# Mutating an antibody Fv against NrdH

The target was the glutaredoxin-like protein NrdH from Bacilli.

Target sequence (residues cited without a prefix): MVTVFSKNNCMQCNMVKKWLADKAVQFKEINIDDEPQYIEQIKAMGFMAAPIIVKDEVSFSGFRPAELAKLV

Starting Fv (heavy chain H: and light chain L:, each numbered sequentially): VH: QVQLQQPGAELVKPGASVKLSCKASGYTFTEAVMNWVKQRPGQGLEWIGNVFPNDDDTNYNEKFKNKATLTVDTSSSTAYMQLSSLTSDDSAFYYCVRTFSTGSIYWGQGTLVTVSA VL: EIVMTQAAPSVPVTPGESVSISCRSSKSVRKVFGQRLLNWFLQRPGQSPQLLIYRASNRASGVPDRFSGSGSETAFTLRTSRVEAEDVGVYYCMQQHSLKWTFGSGTKLELK

Here is the predicted structure of the unmutated complex.
């Protein structure tokens, strides 16, 4: 299960969600403006800005097609 | 291509302060965390604290909370650590350590601080 | 407070030998997104530390495949097979927790 951590007014978050939808990849979205309890965990993984994408051992931030392709 | 430039040495007097620099290049400064680590010669590693350059969040080892102050200057891609009220116990190597993700950790070469009358 | 213990301060080895170095956490290493943030570093004489293993079992880029990491919860092991002269130095485990780092005391690997 792919999880996408997003924020309000986030262009790259929208790009990631569209990319995943276009590839028929199911994902869970967590908006960290609504659920700020996730911020410490995101920072602990070394990520600074939304979107943050997590599946199993794969994690990265930003709209990165090469990393997103690993989720298909 | 990540580079962390630290001065090789600083000689300082007891009771003074010193501000150590770590100039970063080869990556986007605001996308990675900067940590600082102390190592007395011939001894182990102690984490001092970190700074998140994107929002200036800082976290300190309780032992160093009244000794070290961590700041960044994003316009020059430089992290700083100020050490105050120096004593001989502060004589050590001080490393800046950049982390991007859990698997991307890069150490500077360290600055040797010598506190001597 | 979390304490990271490396019970052996020094391990003498003969080249070609296989070696294991242990690290124990005083509290279970919590998972962050299913990952235990336990790292291993090597500090060769006169050098700054170098990342060898991250997230308990993943080799960092450029690290020879003779190095491996394993363990769970409180007990972690770094293993190097067929020890070489460049493997001499001090090995540190480190746990990242609550945005803070805690290092182990170090284990020096020395040639006999």
């Amino acid at each position: 299960m792919v999880t996408v951590f997003s924020k309000n007014n986030c262009m790259q978050c929208n790009m990631v969600k569209k990319w995943l939808a276009d590839k028929a990849v199911q994902f869970k979205e967590i908006n960290i403006d609504d659920e700020p309890q996730y911020i410490e965990q995101i920072k602990a993984m070394g990520f600074m800005a939304a979107p943050i994408i997590v599946k199993d051992e794969v994690s990265f931030s930003g709209f990165r097609p090469a990393e997103l392709a690993k989720l298909v | 291509q990540v580079q962390l430039q630290q001065p090789g040495a600083e000689l300082v007097k007891p009771g003074a302060s010193v501000k150590l620099s770590c100039k970063a290049s080869g990556y986007t400064f605001t996308e990675a965390v900067m940590n600082w680590v102390k190592q007395r010669p011939g001894q182990g590693l102690e984490w001092i604290g970190n700074v998140f350059p994107n929002d200036d969040d800082t976290n300190y080892n309780e032992k160093f909370k009244n000794k070290a102050t961590l700041t960044v200057d994003t316009s020059s891609s430089t992290a700083y650590m100020q050490l105050s009220s120096l004593t001989s116990d502060d004589s050590a190597f001080y490393y800046c350590v950049r982390t991007f993700s859990t698997g991307s950790i890069y150490w500077g070469q360290g600055t040797l601080v010598t506190v001597s009358a | 407070e979390i304490v990271m213990t490396q019970a052996a301060p020094s391990v003498p080895v003969t080249p070609g030998e296989s070696v294991s170095i242990s690290c124990r956490s005083s509290k279970s290493v919590r998972k962050v997104f299913g990952q235990r943030l336990l790292n291993w570093f090597l500090q060769r004489p006169g050098q700054s530390p170098q990342l060898l293993i991250y997230r308990a079992s993943n080799r960092a880029s450029g690290v020879p495949d003779r190095f491996s990491g394993s363990g769970s919860e409180t007990a972690f092991t770094l293993r190097t097979s067929r020890v070489e002269a460049e493997d001499v130095g001090v090995y540190y485990c480190m746990q990242q927790h609550s945005l803070k780092w805690t290092f182990g005391s170090g284990t020096k690997l020395e040639l006999k």

All structures and effects described here came from computation, not from experiment.

## 1. H:A32V, H:V33I and H:D55E

In CDR-H1, H:A32 grazed the target's loop residue M48 and H:V33 packed against it, while H:D55 in CDR-H2 formed a salt bridge with K43. With all three enlarged, the variant scored below the starting design, which remained the incumbent. No reliable pose emerged, so crowding near M48 and K43 was only a possible explanation.

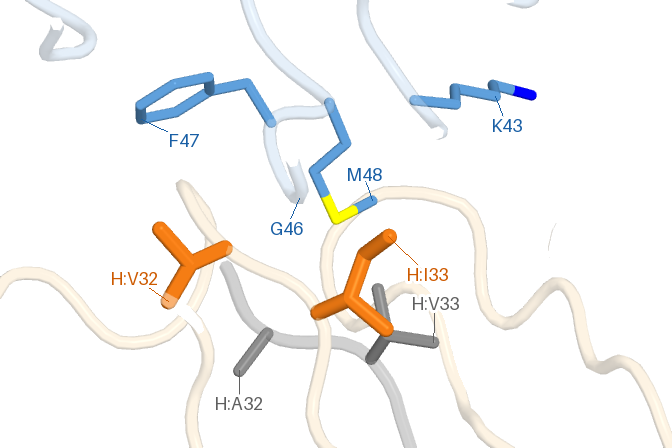
H:V33I and H:A32V near K43, G46, F47 and M48, with old side chains in gray, new ones in orange and target residues in blue. Each close-up shows one of several predicted models, with close polar atoms joined by dashes; the text counts only contacts that most of the models share.

## 2. H:A32S

This mutation added a hydroxyl to H:A32, which only brushed M48. It scored level with the incumbent and was not kept. Serine made the same faint contact, suggesting that either small residue suited this peripheral position.

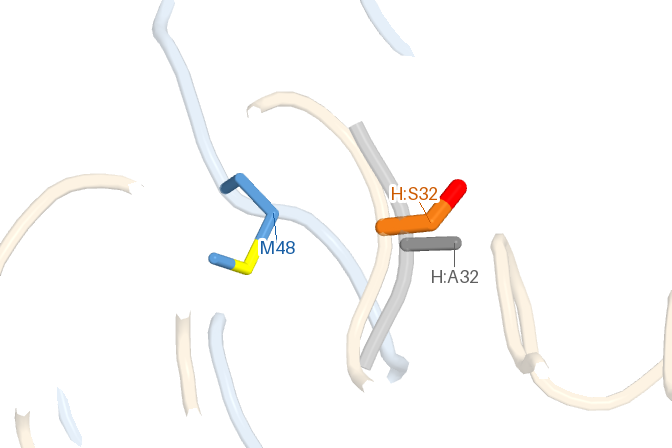
H:A32S beside M48.

## 3. L:S98K

L:S98 in CDR-L3 lay just within reach of E40, on the target's helix. Lysine there was predicted to improve binding, and the variant became the incumbent. The lysine itself still only skimmed E40, but L:R30 in CDR-L1 gained a salt bridge to that residue. The benefit may have been indirect, through a shift in the neighboring loops, though the new bridge was not necessarily its cause.

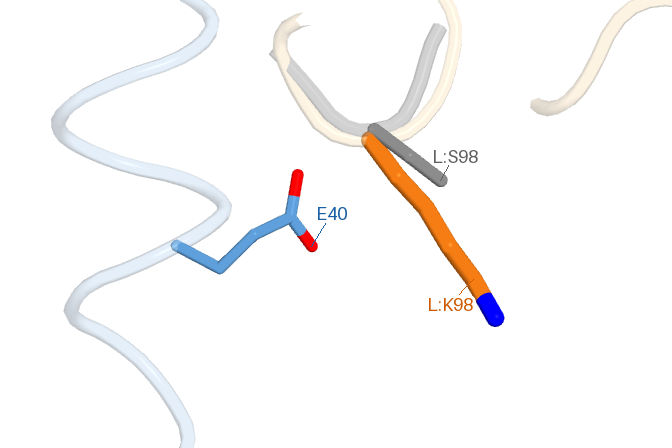
L:S98K beside E40.

## 4. H:D55E, H:S101T and L:L37Y

H:D55 paired with K43, H:S101 in CDR-H3 lightly touched M45 and G46, and L:L37 in CDR-L1 rested on A44. The calculation strongly disfavored replacing them together, and the incumbent stood. The variant could not be placed with confidence. Each mutation added bulk, perhaps too much for a close approach to the helix, but none could be singled out.

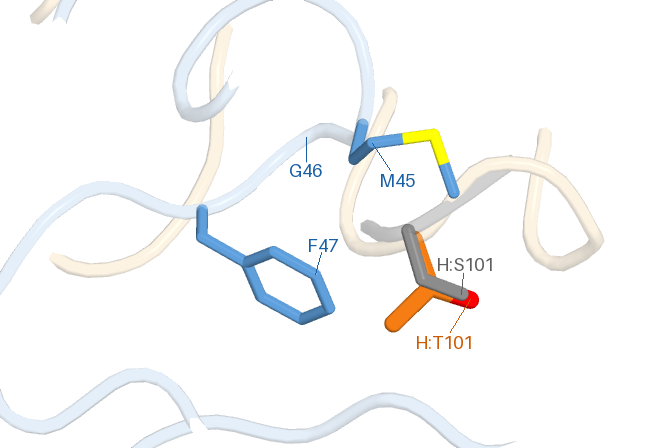
H:S101T, overlaid on the earlier design's pose, near M45, G46 and F47.

## 5. H:T99F, H:I105F and L:Q96E

H:T99 and H:I105 in CDR-H3 had no lasting target contact. L:Q96 in CDR-L3 packed on A44 and hydrogen-bonded to its backbone. The triple mutant scored above the incumbent and replaced it.

H:F99 now lay against M45 and G46, and L:L37 also reached M45, while H:F105 stayed clear of the target. L:E96 still packed on A44, but lost the hydrogen bond and brought a negative charge near E40. New nonpolar packing around M45 plausibly outweighed that cost, although this step could not divide the credit.

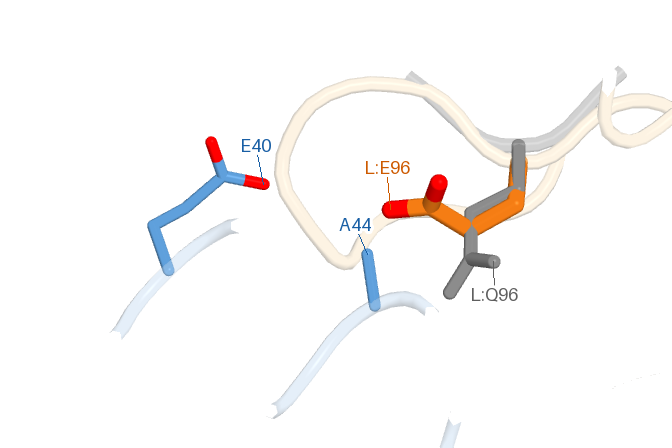
L:Q96E near E40 and A44.

## 6. L:A56L

L:A56 in CDR-L2 made no consistent contact with the target. Leucine left predicted binding essentially unchanged and was not adopted. It did not reach the target either, which probably explained the indifference, even though H:F99 picked up a contact with A44.

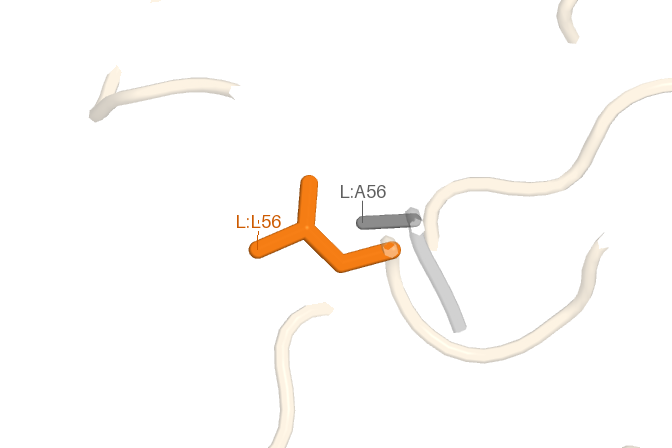
L:A56L, with no target residue close enough to draw.

## 7. H:M34S

H:M34 in CDR-H1 did not engage the target directly. Serine in its place was strongly favored by the calculation, giving a new incumbent.

The serine did not engage the target either, but contacts shifted elsewhere. H:P53 gained packing on M48, H:S101 on G46 and L:F33 on F47, while H:T102 lost both its packing and its backbone hydrogen bond with M45. This methionine position usually points into the antibody domain, so shrinking it may have let the heavy-chain loops settle differently against the target's G46–M48 loop.

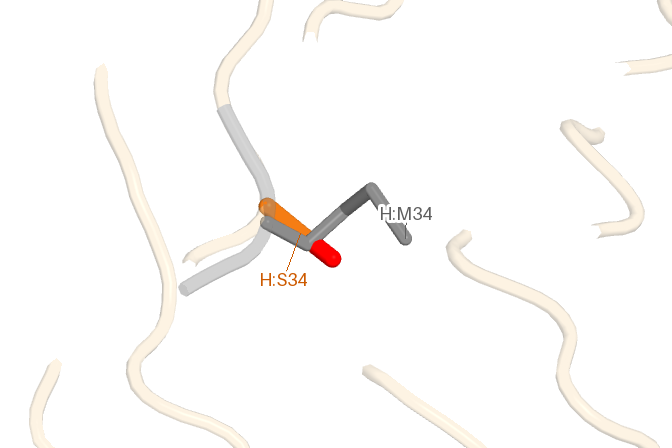
H:M34S, with no target residue near enough to be shown.

## 8. H:F52Y

H:F52 in CDR-H2 packed against both K43 and M48. The tyrosine variant scored about the same as the incumbent, so phenylalanine stayed. Tyrosine kept the packing on K43 and added a hydrogen bond to its backbone, but gave up M48. The polar gain and nonpolar loss apparently canceled.

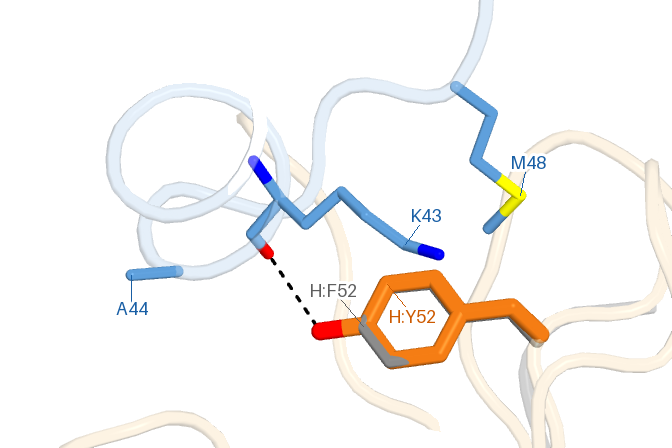
H:F52Y among K43, A44 and M48.

## 9. H:A32G, H:D55Y and L:L37M

H:A32 sat at the fringe of M48, H:D55 held its salt bridge to K43, and L:L37 covered A44 and M45. These mutations were predicted to impair binding severely and were discarded.

H:G32 still grazed M48. H:Y55 packed on K43 and M48 and hydrogen-bonded to the F47 backbone, but had no charge to pair with the lysine. L:M37 retained only M45, although L:V32 gained A44. Elsewhere, H:N54 lost its hydrogen bond to the M48 backbone, L:F33 left F47 and L:Q35 left M45. The new contacts seemed a poor exchange for these and the salt bridge.

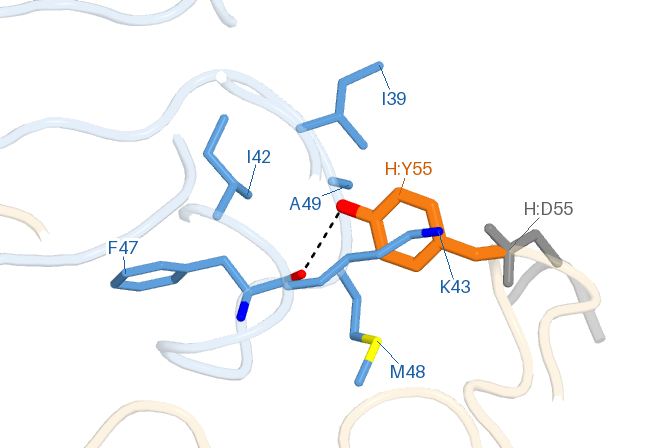
H:D55Y near I39, I42, K43, F47, M48 and A49.

## 10. H:D55Q, L:F33W and L:R55M

H:D55 was paired with K43. L:F33 in CDR-L1 nestled among F5, Q41, I42, M45, F47 and V54, a largely nonpolar patch between helix and strands. L:R55 in CDR-L2 packed on M45 and hydrogen-bonded to its backbone. The variant scored far below the incumbent and was dropped.

L:W33 reached further, to I52 and S59, and hydrogen-bonded to Q41. However, H:Q55 had no stable contact, L:M55 kept only the packing on M45, H:N54 let go of M48, and L:Q35 traded packing on M45 for E57. The lost polar anchors may have outweighed the tryptophan's broader reach, though its own effect was not isolated.

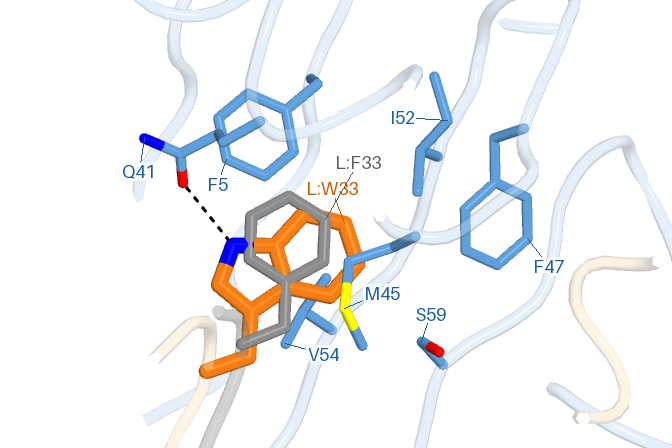
L:F33W among F5, Q41, M45, F47, I52, V54 and S59.

## 11. H:S101A, L:R30E and L:K98N

H:S101 lay against G46 and F47, L:R30 formed a salt bridge with E40, and L:K98 barely reached E40. The calculation had no real preference between this variant and the incumbent, which was retained.

H:A101 packed as serine had, suggesting that the hydroxyl was dispensable, and L:N98 stayed marginal. L:E30 put a like charge near E40, and L:F33 lost Q41, I42 and F47. The contacts did not explain why this cost so little, but the E40 salt bridge appeared not to be essential.

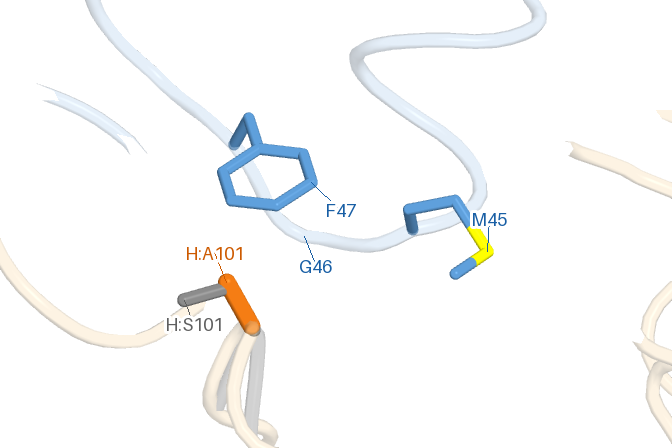
H:S101A beside M45, G46 and F47.

## 12. H:P53E, L:F33L and L:L37E

H:P53 in CDR-H2 packed on M48, L:F33 occupied the nonpolar patch, and L:L37 lay over A44 and M45. Together, the mutations were predicted to impair binding greatly, and none was kept. The model yielded no dependable pose. Placing charges against nonpolar surfaces and removing an aromatic ring could each have contributed.

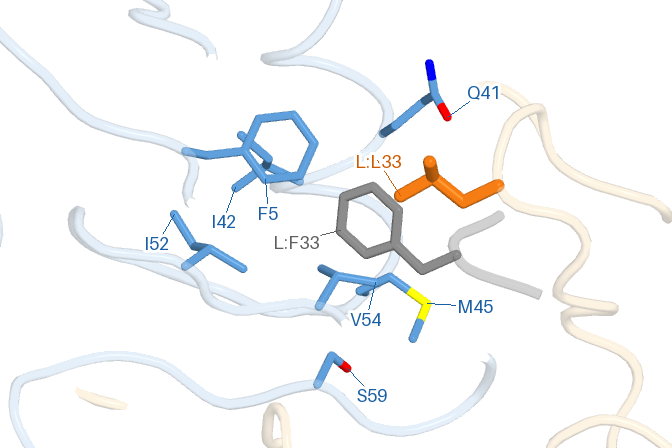
L:F33L, overlaid on the earlier design's pose, near F5, Q41, I42, M45, I52, V54 and S59.

## 13. H:F99L

H:F99 packed on M45 and G46, where the target's helix gave way to a loop. Leucine scored below the incumbent, so phenylalanine remained. The smaller side chain lost both contacts and merely brushed A44. Hydrophobicity alone seemed insufficient here, with the ring's reach and flat face probably needed. This single mutation also supported a role for H:T99F in step 5.

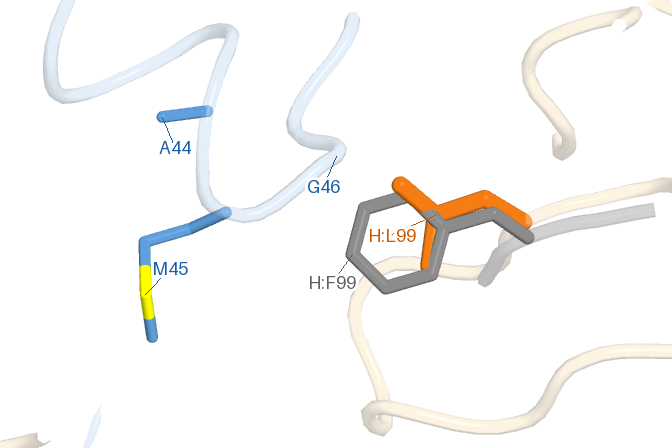
H:F99L near A44, M45 and G46.

## 14. H:A32S, L:R30Q and L:K100R

H:A32 skimmed M48, L:R30 paired with E40, and L:K100 in CDR-L3 had no regular target contact. The variant scored on a par with the incumbent and was not carried forward.

H:S32 and L:R100 behaved like their predecessors. L:Q30 only grazed E40, while L:K98 moved in to pack on it, and L:F33 again lost Q41, I42 and F47. As in step 11, the salt bridge looked expendable, perhaps because water competes well for charges at the edge of an interface.

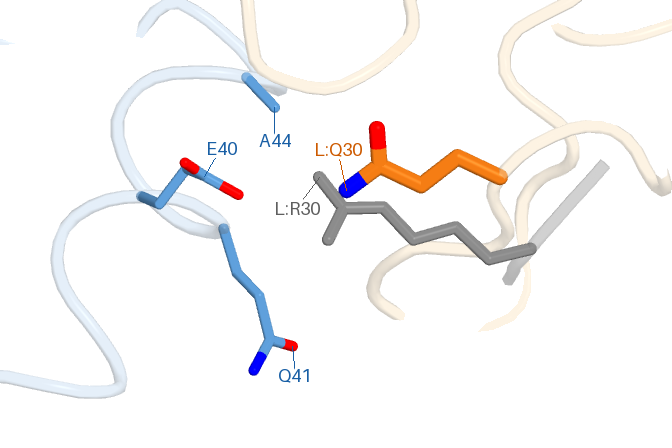
L:R30Q near E40, Q41 and A44.

## 15. L:L99W

L:L99 in CDR-L3 rested on the helix face formed by E40, K43 and A44. Tryptophan was disfavored by the calculation, and the incumbent held. It kept E40 and K43 but lost A44, while L:L37 came off A44 and M45, and H:F52 off M48. The large ring probably propped the antibody away from a surface that leucine fitted closely.

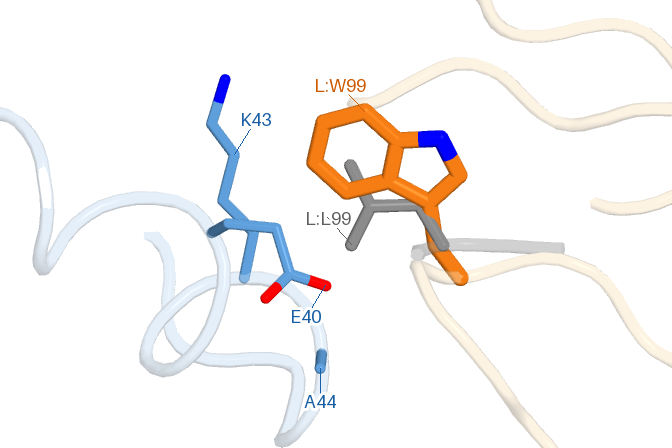
L:L99W against E40, K43 and A44.

## 16. H:F52L, L:V32S and L:L37I

H:F52 contacted K43 and M48, L:V32 in CDR-L1 contacted Q41 and M45, and L:L37 contacted A44 and M45. The triple mutant scored far below the incumbent and was set aside. With no trustworthy pose, the cause remained uncertain. Shrinking or reshaping these side chains together may have weakened the packing in both chains at once.

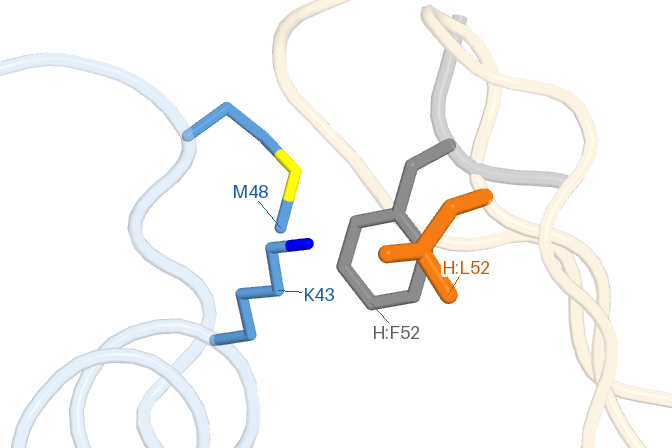
H:F52L beside K43 and M48.

## 17. H:F99S, L:R30Q and L:A56L

H:F99 covered M45 and G46, L:R30 was bridged to E40, and L:A56 lay away from the target. The calculation heavily disfavored this combination, leaving the incumbent in place.

H:S99 no longer held any target contact, L:Q30 just touched A44, L:L56 stayed out of reach, and L:L37 lost M45. Both light-chain mutations had been tolerated in earlier steps, so losing the H:F99 ring was the likeliest cause, in line with step 13.

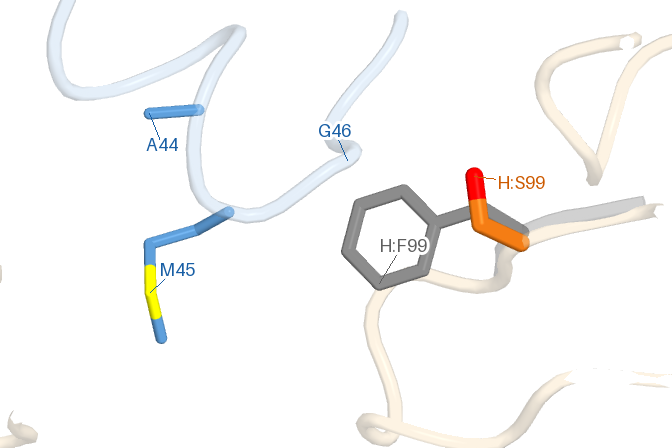
H:F99S near A44, M45 and G46.

## 18. L:V32I

L:V32 packed against Q41 and M45 on the helix. Isoleucine was predicted to leave binding much as it was, and valine was kept. The slightly larger side chain touched the same residues, while L:F33 lost Q41. There appeared to be room for the extra carbon but nothing new for it to reach.

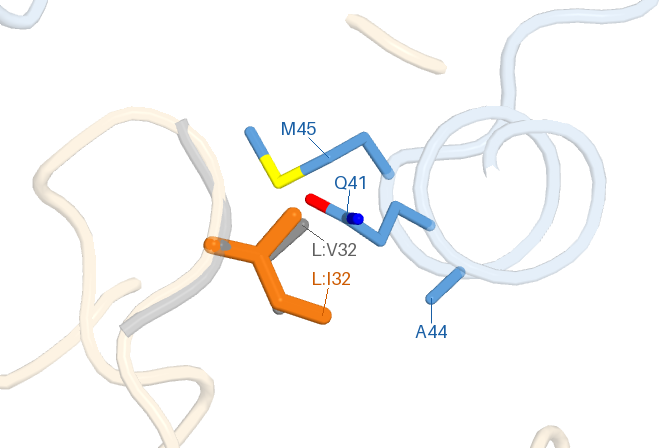
L:V32I near Q41, A44 and M45.

## The resulting design and the target's preferences

The best design was the incumbent from step 7, carrying H:M34S, H:T99F, H:I105F, L:Q96E and L:S98K. It scored far above the starting design, and its interface was predicted with confidence.

Final sequences: VH: QVQLQQPGAELVKPGASVKLSCKASGYTFTEAVSNWVKQRPGQGLEWIGNVFPNDDDTNYNEKFKNKATLTVDTSSSTAYMQLSSLTSDDSAFYYCVRFFSTGSFYWGQGTLVTVSA VL: EIVMTQAAPSVPVTPGESVSISCRSSKSVRKVFGQRLLNWFLQRPGQSPQLLIYRASNRASGVPDRFSGSGSETAFTLRTSRVEAEDVGVYYCMQEHKLKWTFGSGTKLELK

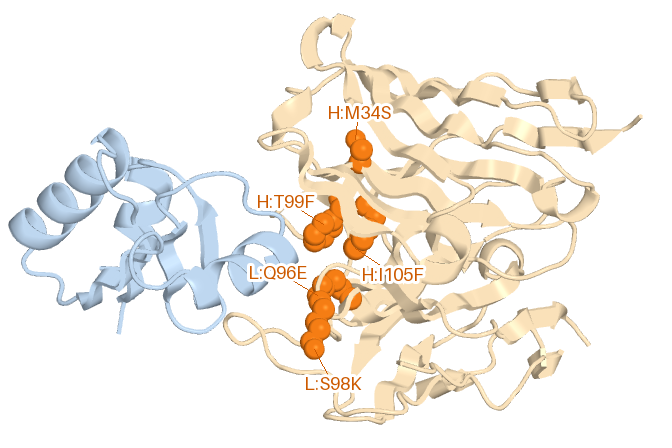
The final complex, with the target in pale blue, the binder in pale orange and the side chains that differ from the start as orange spheres.

The predictions favored close, mostly nonpolar packing on the E40–M45 helix and the G46–M48 loop. The clearest preferences, each tested by a single mutation, were phenylalanine over leucine at H:99 against M45 and G46, leucine over tryptophan at L:99 against the helix, and serine over methionine at H:34, away from the target. Either phenylalanine or tyrosine suited H:52 beside K43, and either valine or isoleucine suited L:32.

The best model also placed L:F33 in the patch around F5, I42, M45 and V54, L:L37 over A44 and M45, and H:V33 and H:P53 on M48. Its polar anchors included the H:D55 and H:D57 salt bridges to K43, and hydrogen bonds from H:N54 and L:R55 to the backbones of M48 and M45. Every variant that altered H:D55, L:F33 or L:L37 scored lower, though always alongside other mutations, so keeping them was the cautious reading.

Charge pairing with E40 appeared optional, and small residues were interchangeable at H:32 and H:101 as far as alanine and serine went. What the predictions argued against was losing the ring at H:99, adding bulk at L:99 and, less certainly, removing acidic partners from K43 or placing charges against A44, M45 and M48.